# Designing a minibinder along a strand edge of an SsgA family protein

The binder in this post covers an exposed β-strand on its target, together with a nearby hydrophobic patch and several loops bearing acidic side chains. The target is an SsgA family sporulation/cell division regulator from Pseudonocardia sp. EV170527-09, and the binder is a 73-residue miniprotein.

Target sequence: MPPSPATPMPKTGDLMPTHGNRRSRVTGLLGSSRCDLAAHHLHPDGRTMPITVRMLWQPRDSAVVTTWFPELVQGPVWFLSVELLAAGCDAPAGLGDVSLIPHPHNPQRAELILVGDSGRACLSLPLPPLRRFLARVPGEHAPEARR

Starting binder: MRLEDLMRANPKLAQLLEENPDLRRHFERAIENPNYALAWMQRDPDDPDRAVFLSARREGDRVRVRMEVRPAA

Computed backbone of the complex, before any changes:
Amino acid sequence: MPPSPATPMPKTGDLMPTHGNRRSRVTGLLGSSRCDLAAHHLHPDGRTMPITVRMLWQPRDSAVVTTWFPELVQGPVWFLSVELLAAGCDAPAGLGDVSLIPHPHNPQRAELILVGDSGRACLSLPLPPLRRFLARVPGEHAPEARR
Amino acid sequence: MRLEDLMRANPKLAQLLEENPDLRRHFERAIENPNYALAWMQRDPDDPDRAVFLSARREGDRVRVRMEVRPAA
């Protein structure tokens, strides 16, 4: 059985940080941050399938989170602004092809809705790890920004 | 369709891309390469009480761009 080729990852640039490199808020500006969210693809027929959503933040692309599905052989890479993700943790945010919507009754979940060529996908995401990931991203994108 | 044509046809988009090089870079990537897509939210430069939502991706040989301005909260 030949091994499948790895899906190309967006380039992180210079350096992939170790997990210890994220202990300091200053160190976060020097290295990339990554999280894998244990999500569920919600099918229209009511079935759910587990899927990993991988998110990568890089200091050289500080305004966006690169988002993809490492389990898919080929699939799109989504550039989602940090502001969009942060807003979507607290209230519905997004437009057209991408929305992040907190679950109205379960504060532990949000739905990421993606619309592509093959249709609409709805992914149930765990909010606690997403919020922890966003808290590691510099720039203080909390709901009320300081000026 | 070329980036210049999109910007000429939509002055608000042109303003956003001219004012934000990071947004412009990701927008260009999304319209040039079908493997990438962009979803973006920022404050409206013309109205601090509003937010601009923008999405872009390539669908085959076509570029799909959506933009909407909504109340910010």
């Amino acid at each position: 059985m030949p091994p499948s080729p790895a899906t190309p990852m967006p380039k992180t640039g210079d350096l992939m940080p170790t997990h210890g490199n994220r202990r300091s808020r200053v160190t976060g500006l020097l290295g990339s941050s990554r999280c894998d969210l244990a999500a569920h693809h919600l099918h229209p027929d009511g079935r759910t399938m587990p899927i990993t959503v991988r998110m990568l933040w890089q200091p050289r692309d500080s305004a966006v989170v690169t988002t993809w599905f490492p389990e898919l052989v080929q699939g799109p890479v989504w550039f989602l602004s940090v502001e969009l993700l942060a807003a979507g943790c607290d209230a519905p945010a997004g437009l057209g092809d991408v929305s992040l919507i907190p679950h109205p009754h379960n504060p532990q979940r949000a739905e990421l809705i993606l619309v592509g060529d093959s249709g609409r996908a709805c992914l149930s995401l765990p909010l606690p790890p997403l919020r922890r990931f966003l808290a590691r991203v510099p720039g203080e994108h909390a709901p009320e920004a300081r000026r | 369709m070329r980036l210049e044509d999109l910007m000429r046809a939509n002055p608000k988009l042109a303003q956003l891309l001219e004012e934000n090089p990071d947004l412009r870079r990701h927008f260009e990537r999304a319209i040039e390469n079908p493997n990438y897509a962009l979803a973006w939210m920022q404050r409206d430069p013309d109205d601090p009480d509003r937010a601009v939502f923008l999405s872009a991706r390539r669908e085959g040989d076509r570029v799909r761009v959506r933009m909407e301005v909504r109340p910010a909260a």

The binder's first strand pairs with the backbone of target V77, F79 and S81. Its third helix lies against target D61 and V64, while its second and third strands cover the target loops around L95, D97 and D117.

All structures and binding effects here are computed estimates, with no experimental test behind them. Each variant is built on the best design so far, called the template, and compared with it. Replacements always refer to the binder.

## 1. F53M/R70Q

F53M/R70Q ranks about the same as the starting design, which remains the template. On the second strand, methionine keeps the phenylalanine's contacts with target L84, G94 and L95 but misses A93. On the third, glutamine gives up the arginine's hydrogen bond to the target G94 backbone. Neither lost contact appears essential.

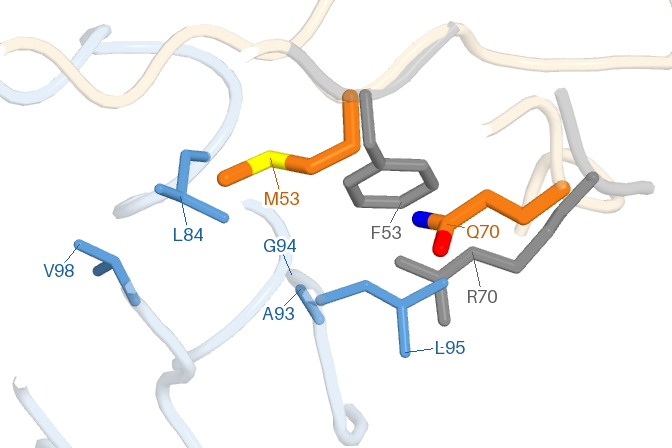
F53M/R70Q beside target L84, A93, G94 and L95, with old side chains in gray, new ones in orange and target residues in blue. These views use one predicted model apiece and draw its polar contacts as dashes; the description keeps to bonds found in a majority of the models.

## 2. N35R/R66K

N35R/R66K is a predicted gain and becomes the template. In the loop before the first strand, arginine preserves the backbone pairing with target V77 and adds a hydrogen bond to the backbone of G75. Lysine 66 trades packing against target L95 for a light touch on G96 and D97. The added bond may help secure the loop, though either replacement could be responsible.

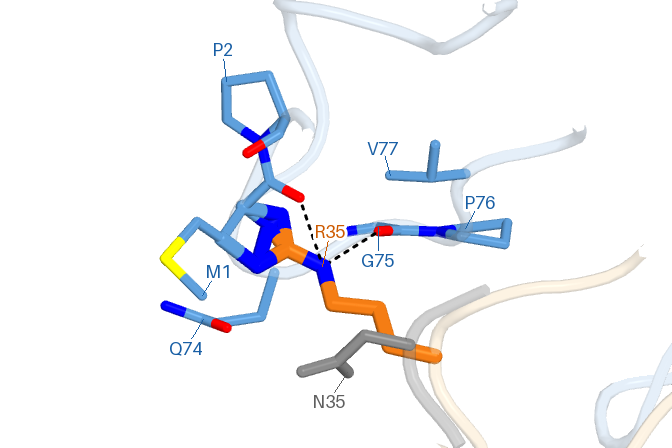
N35R near target Q74, G75, P76 and V77.

## 3. Y36A/M41L

Y36A/M41L leaves predicted binding essentially unchanged and is not kept. Alanine only grazes target V77 and F79, where the tyrosine ring rests in the template. Leucine 41 retains the backbone hydrogen bond to target S81 and packing with E83 and L84, but loses A87. The first strand seems to tolerate this reduced packing.

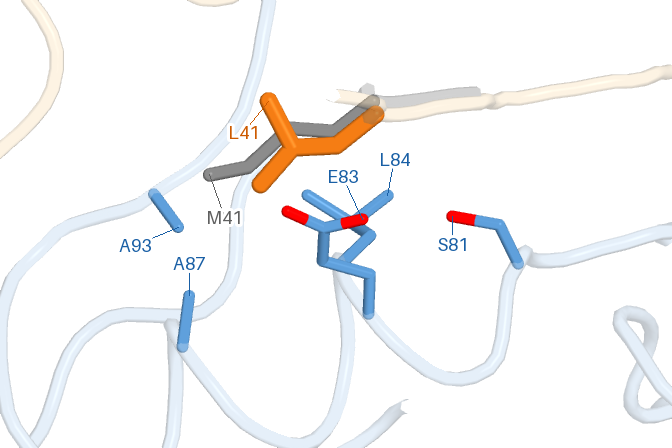
M41L beside target S81, E83, L84 and A87.

## 4. R25N/M41H

With R25N/M41H, the design is far less likely to bind, by the model. Asparagine removes the salt bridge from helix position 25 to target D61. Histidine 41 loses target A87, but so does the tolerated leucine. The likelier costs are therefore the missing charge pair, a polar ring against hydrophobic target L84, or both.

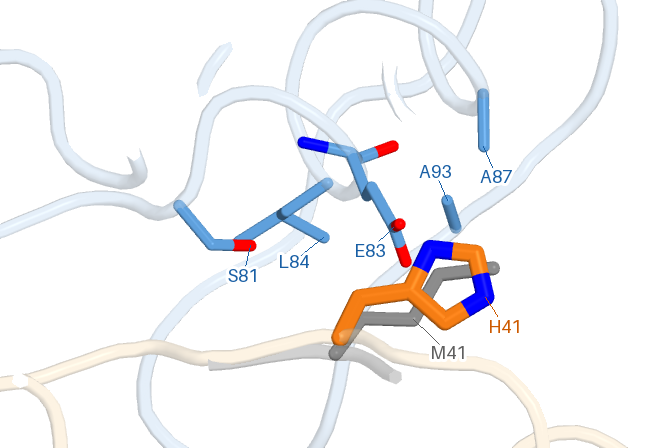
M41H beside target S81, E83, L84 and A87.

## 5. A37S/A39G/F53Y

A37S/A39G/F53Y is expected to enhance affinity, and all three replacements enter the template. Serine 37 and glycine 39 maintain the strand pairing, although glycine gives up contact with target V98. Tyrosine 53 stays against target A93, G94 and L95 while leaving L84, and binder S55 gains a hydrogen bond to the target L95 backbone. Removing a methyl group at 39 may let the sheet settle differently, but the individual effects cannot be separated.

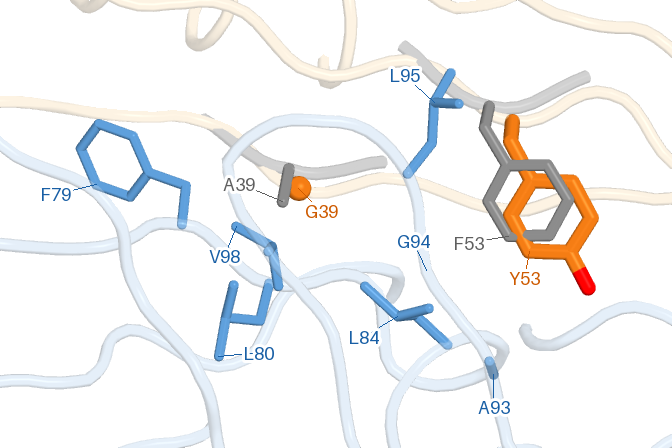
A39G and F53Y among target F79, L84, L95 and V98.

## 6. G39I/S55R

G39I/S55R ranks worse than the new template. Isoleucine reaches target W78, L80, L84 and V98, and arginine swaps the serine's hydrogen bond for a salt bridge with target D97. These look attractive, yet the binder shifts, losing the hydrogen bond from its H26 to target D61 and packing against target A87 and A93. The extra bulk may disturb the fit elsewhere.

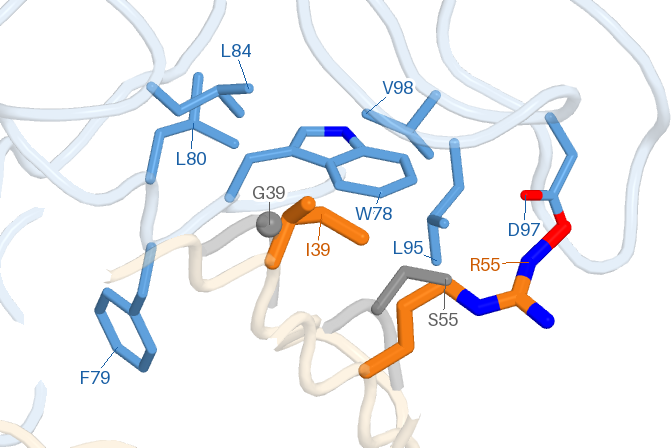
G39I/S55R with target W78, L80, L84, D97 and V98.

## 7. H26F/Y36L/Y53H

H26F/Y36L/Y53H brings a large predicted loss. Phenylalanine 26 still meets target V64 and F79 but cannot supply histidine's hydrogen bond to D61. Leucine 36 only brushes target F79, and histidine 53 retains just L95. The binder moves, with its R29 replacing R25 as the salt-bridge partner of target D61. Lost polar bonding and thinner packing may both contribute.

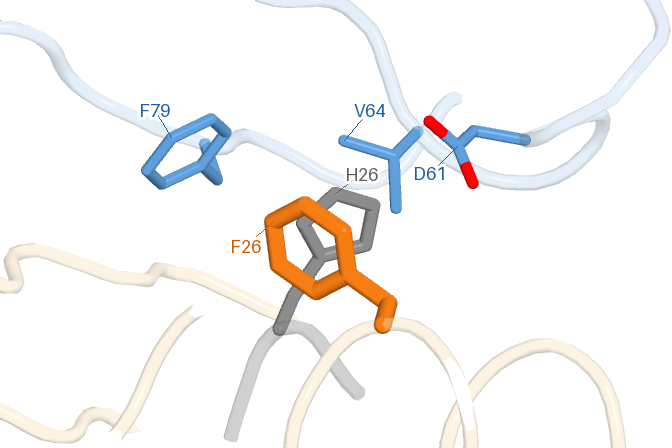
H26F beside target D61, V64 and F79.

## 8. S37L/L38F/E59Q

S37L/L38F/E59Q is expected to reduce affinity. Leucine 37 adds contact with target P76, while position 38 stays on F79 and position 59 remains at the fringe of D117. Elsewhere, binder S55 loses its bond to target L95, and binder R57 its packing against D97. Larger side chains may crowd the paired strand, though the local contacts show no clear defect.

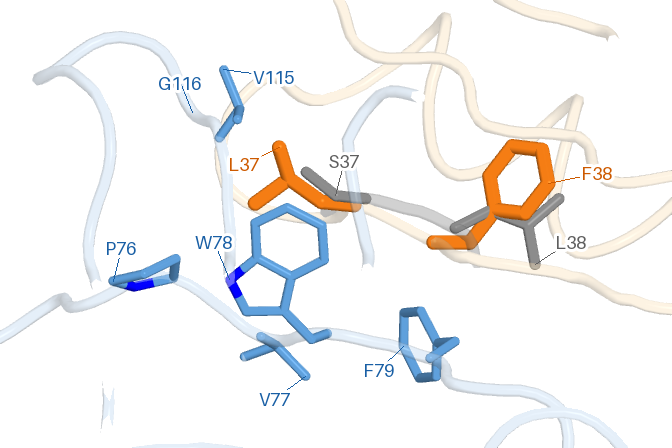
S37L and L38F along target P76, V77, W78 and F79.

## 9. R35W/L38M/K66D

The model rates R35W/L38M/K66D less likely to bind. Tryptophan lies against target P3, Q74 and G75 but lacks the arginine's hydrogen bond to G75. Methionine 38 makes only slight contact with target F79. Aspartate 66 places a negative charge near target D97, so repulsion plausibly adds to these losses.

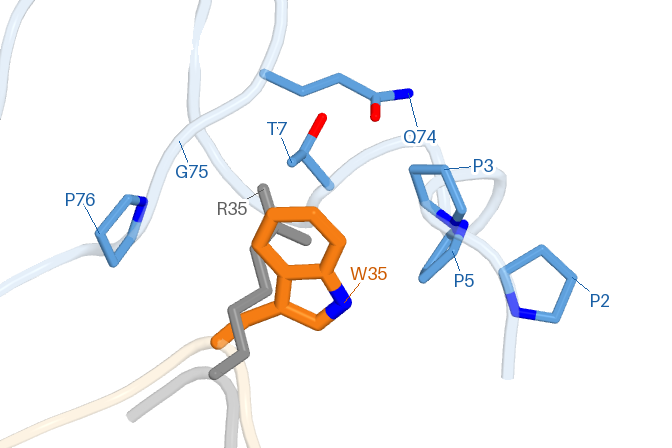
R35W near target P3, Q74 and G75.

## 10. D22A/E32N/Q42T

D22A/E32N/Q42T ranks level with the template, which stays in place. Alanine 22 removes a negative charge close to target D61, a change that might be expected to help but gives no net benefit in this combination. Helix position 32 has no steady contact with the target before or after, and strand position 42 merely skims target E83.

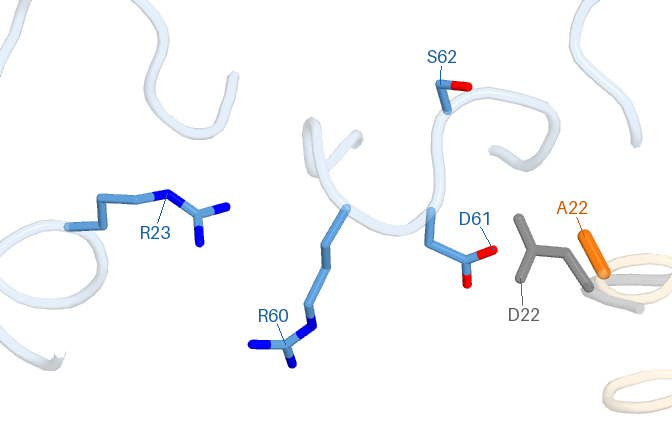
D22A near target R60, D61 and S62.

## 11. W40F/M41R/R57D

W40F/M41R/R57D ranks far worse. The template's R57 forms salt bridges with target D97 and D117 and a hydrogen bond to the V115 backbone. Aspartate forfeits these and puts a like charge beside D97, making it the leading suspect. Phenylalanine 40 also trades target A63 for F79. New salt bridges, from binder R41 to target E83 and binder K66 to target D97, do not rescue the variant.

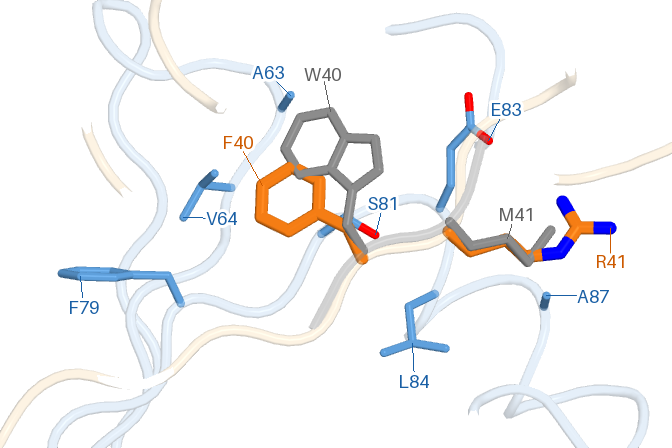
W40F and M41R with target V64, F79, S81, E83 and L84.

## 12. R35N/K66T

R35N/K66T gives a predicted loss. Asparagine keeps hydrogen bonds to target G75 and V77 here but lacks the arginine's packing against Q74. Threonine 66 contacts target L95 and G96 much as lysine does. The G75 bond alone thus seems insufficient, and side-chain length or the positive charge removed at both positions may matter.

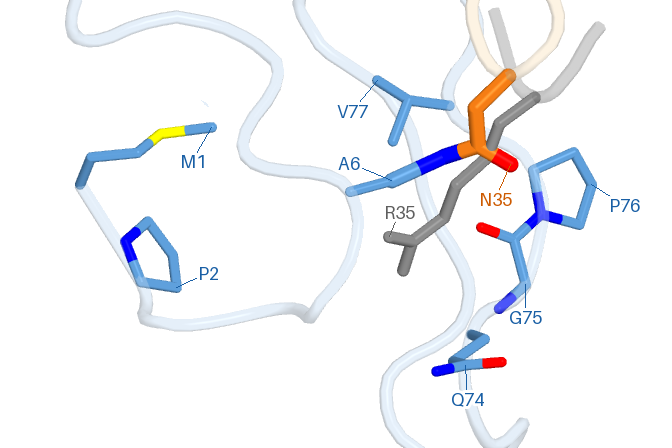
R35N beside target Q74, G75, P76 and V77.

## 13. Y36K/E59A/E68D

Y36K/E59A/E68D is about as likely to bind as the template, by the model, and is not carried forward. Lysine 36 keeps contact with target F79 but loses V77. Alanine 59 stays marginal to target D117, and the shorter aspartate 68 loosens contact with L95. All three positions appear fairly permissive.

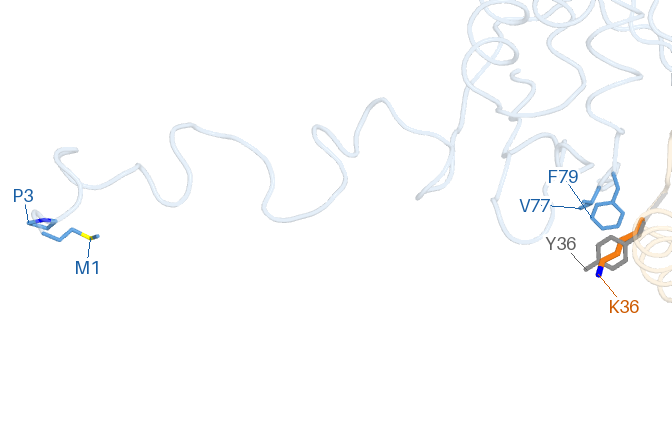
Y36K beside target V77 and F79.

## 14. R35G/P71R

Affinity is expected to fall with R35G/P71R. Glycine retains the backbone bond to target V77 but loses the Q74 packing and G75 hydrogen bond, and it may make the loop more mobile. Position 71 has no lasting target contact with either residue. That points toward position 35, although removing a proline could also affect the binder's own structure.

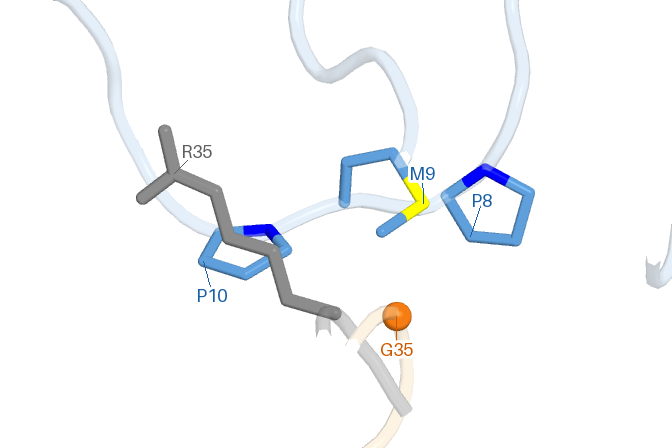
R35G near target P8, M9 and P10, with the old binder laid onto the new pose.

## 15. R35N/Y36P/M41L

R35N/Y36P/M41L produces no clear predicted change, so the template stands. Asparagine loses target Q74 but hydrogen-bonds to the G75 and V77 backbones and rests against P76 and V77. Proline 36 adds target W78 to the tyrosine's contacts, while leucine 41 again misses A87. The rearranged packing may compensate for losing arginine, which would explain the contrast with variant 12.

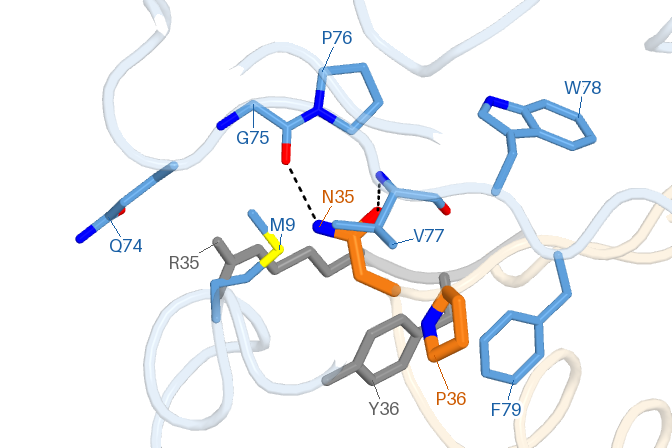
R35N and Y36P along target Q74 through F79.

## 16. R35H/G39A/M67L

R35H/G39A/M67L is expected to reduce affinity sharply. Histidine keeps the hydrogen bonds to target G75 and V77, alanine regains V98, and position 67 hardly meets L95 in either form. Binder Y53, S55 and R57 lose contacts with target A93, L95 and D97, respectively. A methyl group at 39 may unsettle the neighboring strand, but the contacts do not fully explain so large a drop.

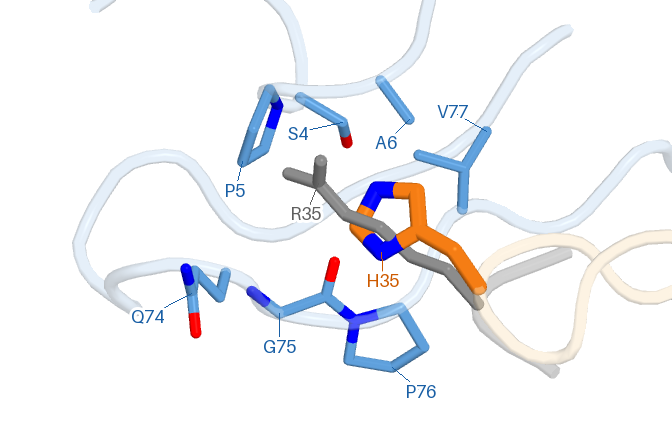
R35H near target P5, Q74, G75 and V77.

## 17. Y53F/E68D

Y53F/E68D ranks alongside the template and is not adopted. Phenylalanine recovers contact with target L84, and aspartate 68 stays against L95. Binder S55 loses its hydrogen bond to target L95 without an evident penalty. This suggests that neither that bond nor the tyrosine hydroxyl is the main source of the predicted gain in variant 5.

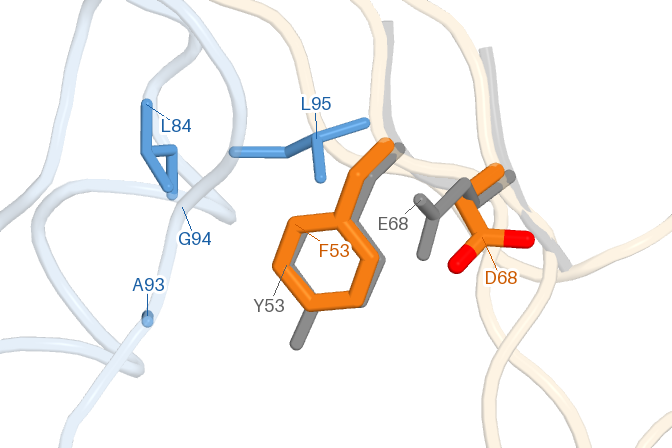
Y53F/E68D beside target L84, A93, G94 and L95.

## 18. Y53L/R57L/E68L

By the model, Y53L/R57L/E68L is far less likely to bind. No reliable bound arrangement emerges, so the new contacts are unknown. In the template, these positions cover the target loop around L95 and engage D97 and D117. Leucine cannot reproduce the salt bridges of binder R57, which fits variant 11, but the other replacements may share the blame.

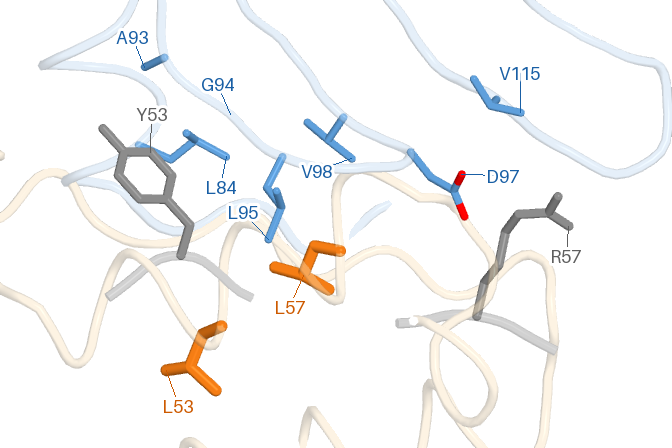
Y53L and R57L near target L95, D97 and V115, with the variant laid onto the template's pose.

## 19. Y36M/S37W

Y36M/S37W results in a large predicted loss. Methionine keeps target F79 and loses V77. Tryptophan preserves the strand pairing and extends beyond target W78 to P76 and G116, while binder R57 loses packing against target D97. Since position 36 tolerates several other residues, bulk at 37 is the more probable cause, in line with variant 8.

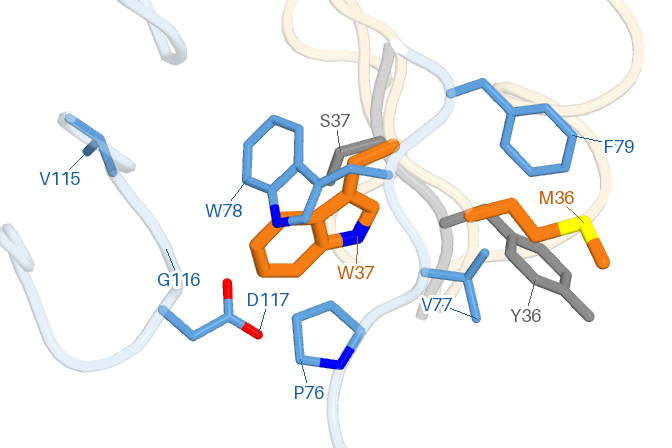
Y36M/S37W with target P76, W78, F79 and G116.

## The resulting design

The best design is variant 5, which carries N35R/A37S/A39G/F53Y/R66K relative to the start. It ranks far better than the starting binder, and its interface is predicted with confidence.

Final binder: MRLEDLMRANPKLAQLLEENPDLRRHFERAIENPRYSLGWMQRDPDDPDRAVYLSARREGDRVRVKMEVRPAA

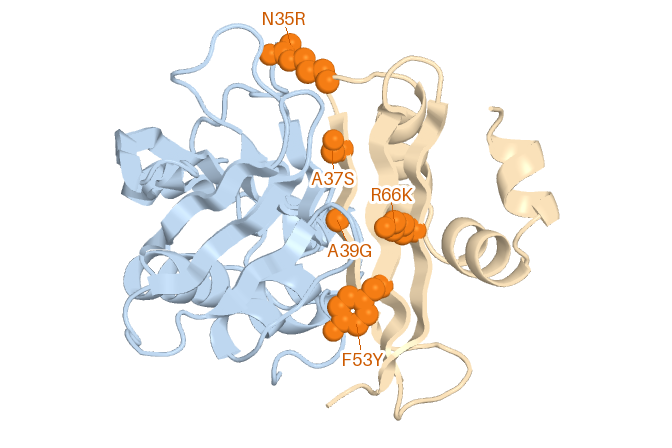
The whole final complex, with the target in pale blue, the binder in pale orange and side chains that differ from the start as orange spheres.

## What this target wants from a binder

The predictions favor a binder strand paired with the backbone of target V77, F79 and S81, with small residues at binder positions 37 and 39, serine and glycine in the best design. Hydrophobic residues at 38, 40 and 41 supply the surrounding packing, and either tyrosine or phenylalanine at 53 suits the target loop from A93 to L95.

Around that strand, the favored side chains complement the target's acidic loops. Binder R57 meets target D97 and D117, binder R64 also pairs with D97, and binder R25 and H26 engage target D61. Arginine at 35 suits the target's Q74 and G75, although asparagine does as well when accompanied by Y36P/M41L. Binder positions 36, 59, 68 and 70 appear to allow more freedom.

The predictions argue against bulk at binder positions 37 and 39, acidic residues at 57 or 66 near target D97, and removal of the polar partners of target D61. These preferences are inferred from combined replacements, but together they favor a close-fitting strand flanked by complementary charges over simply adding more contact.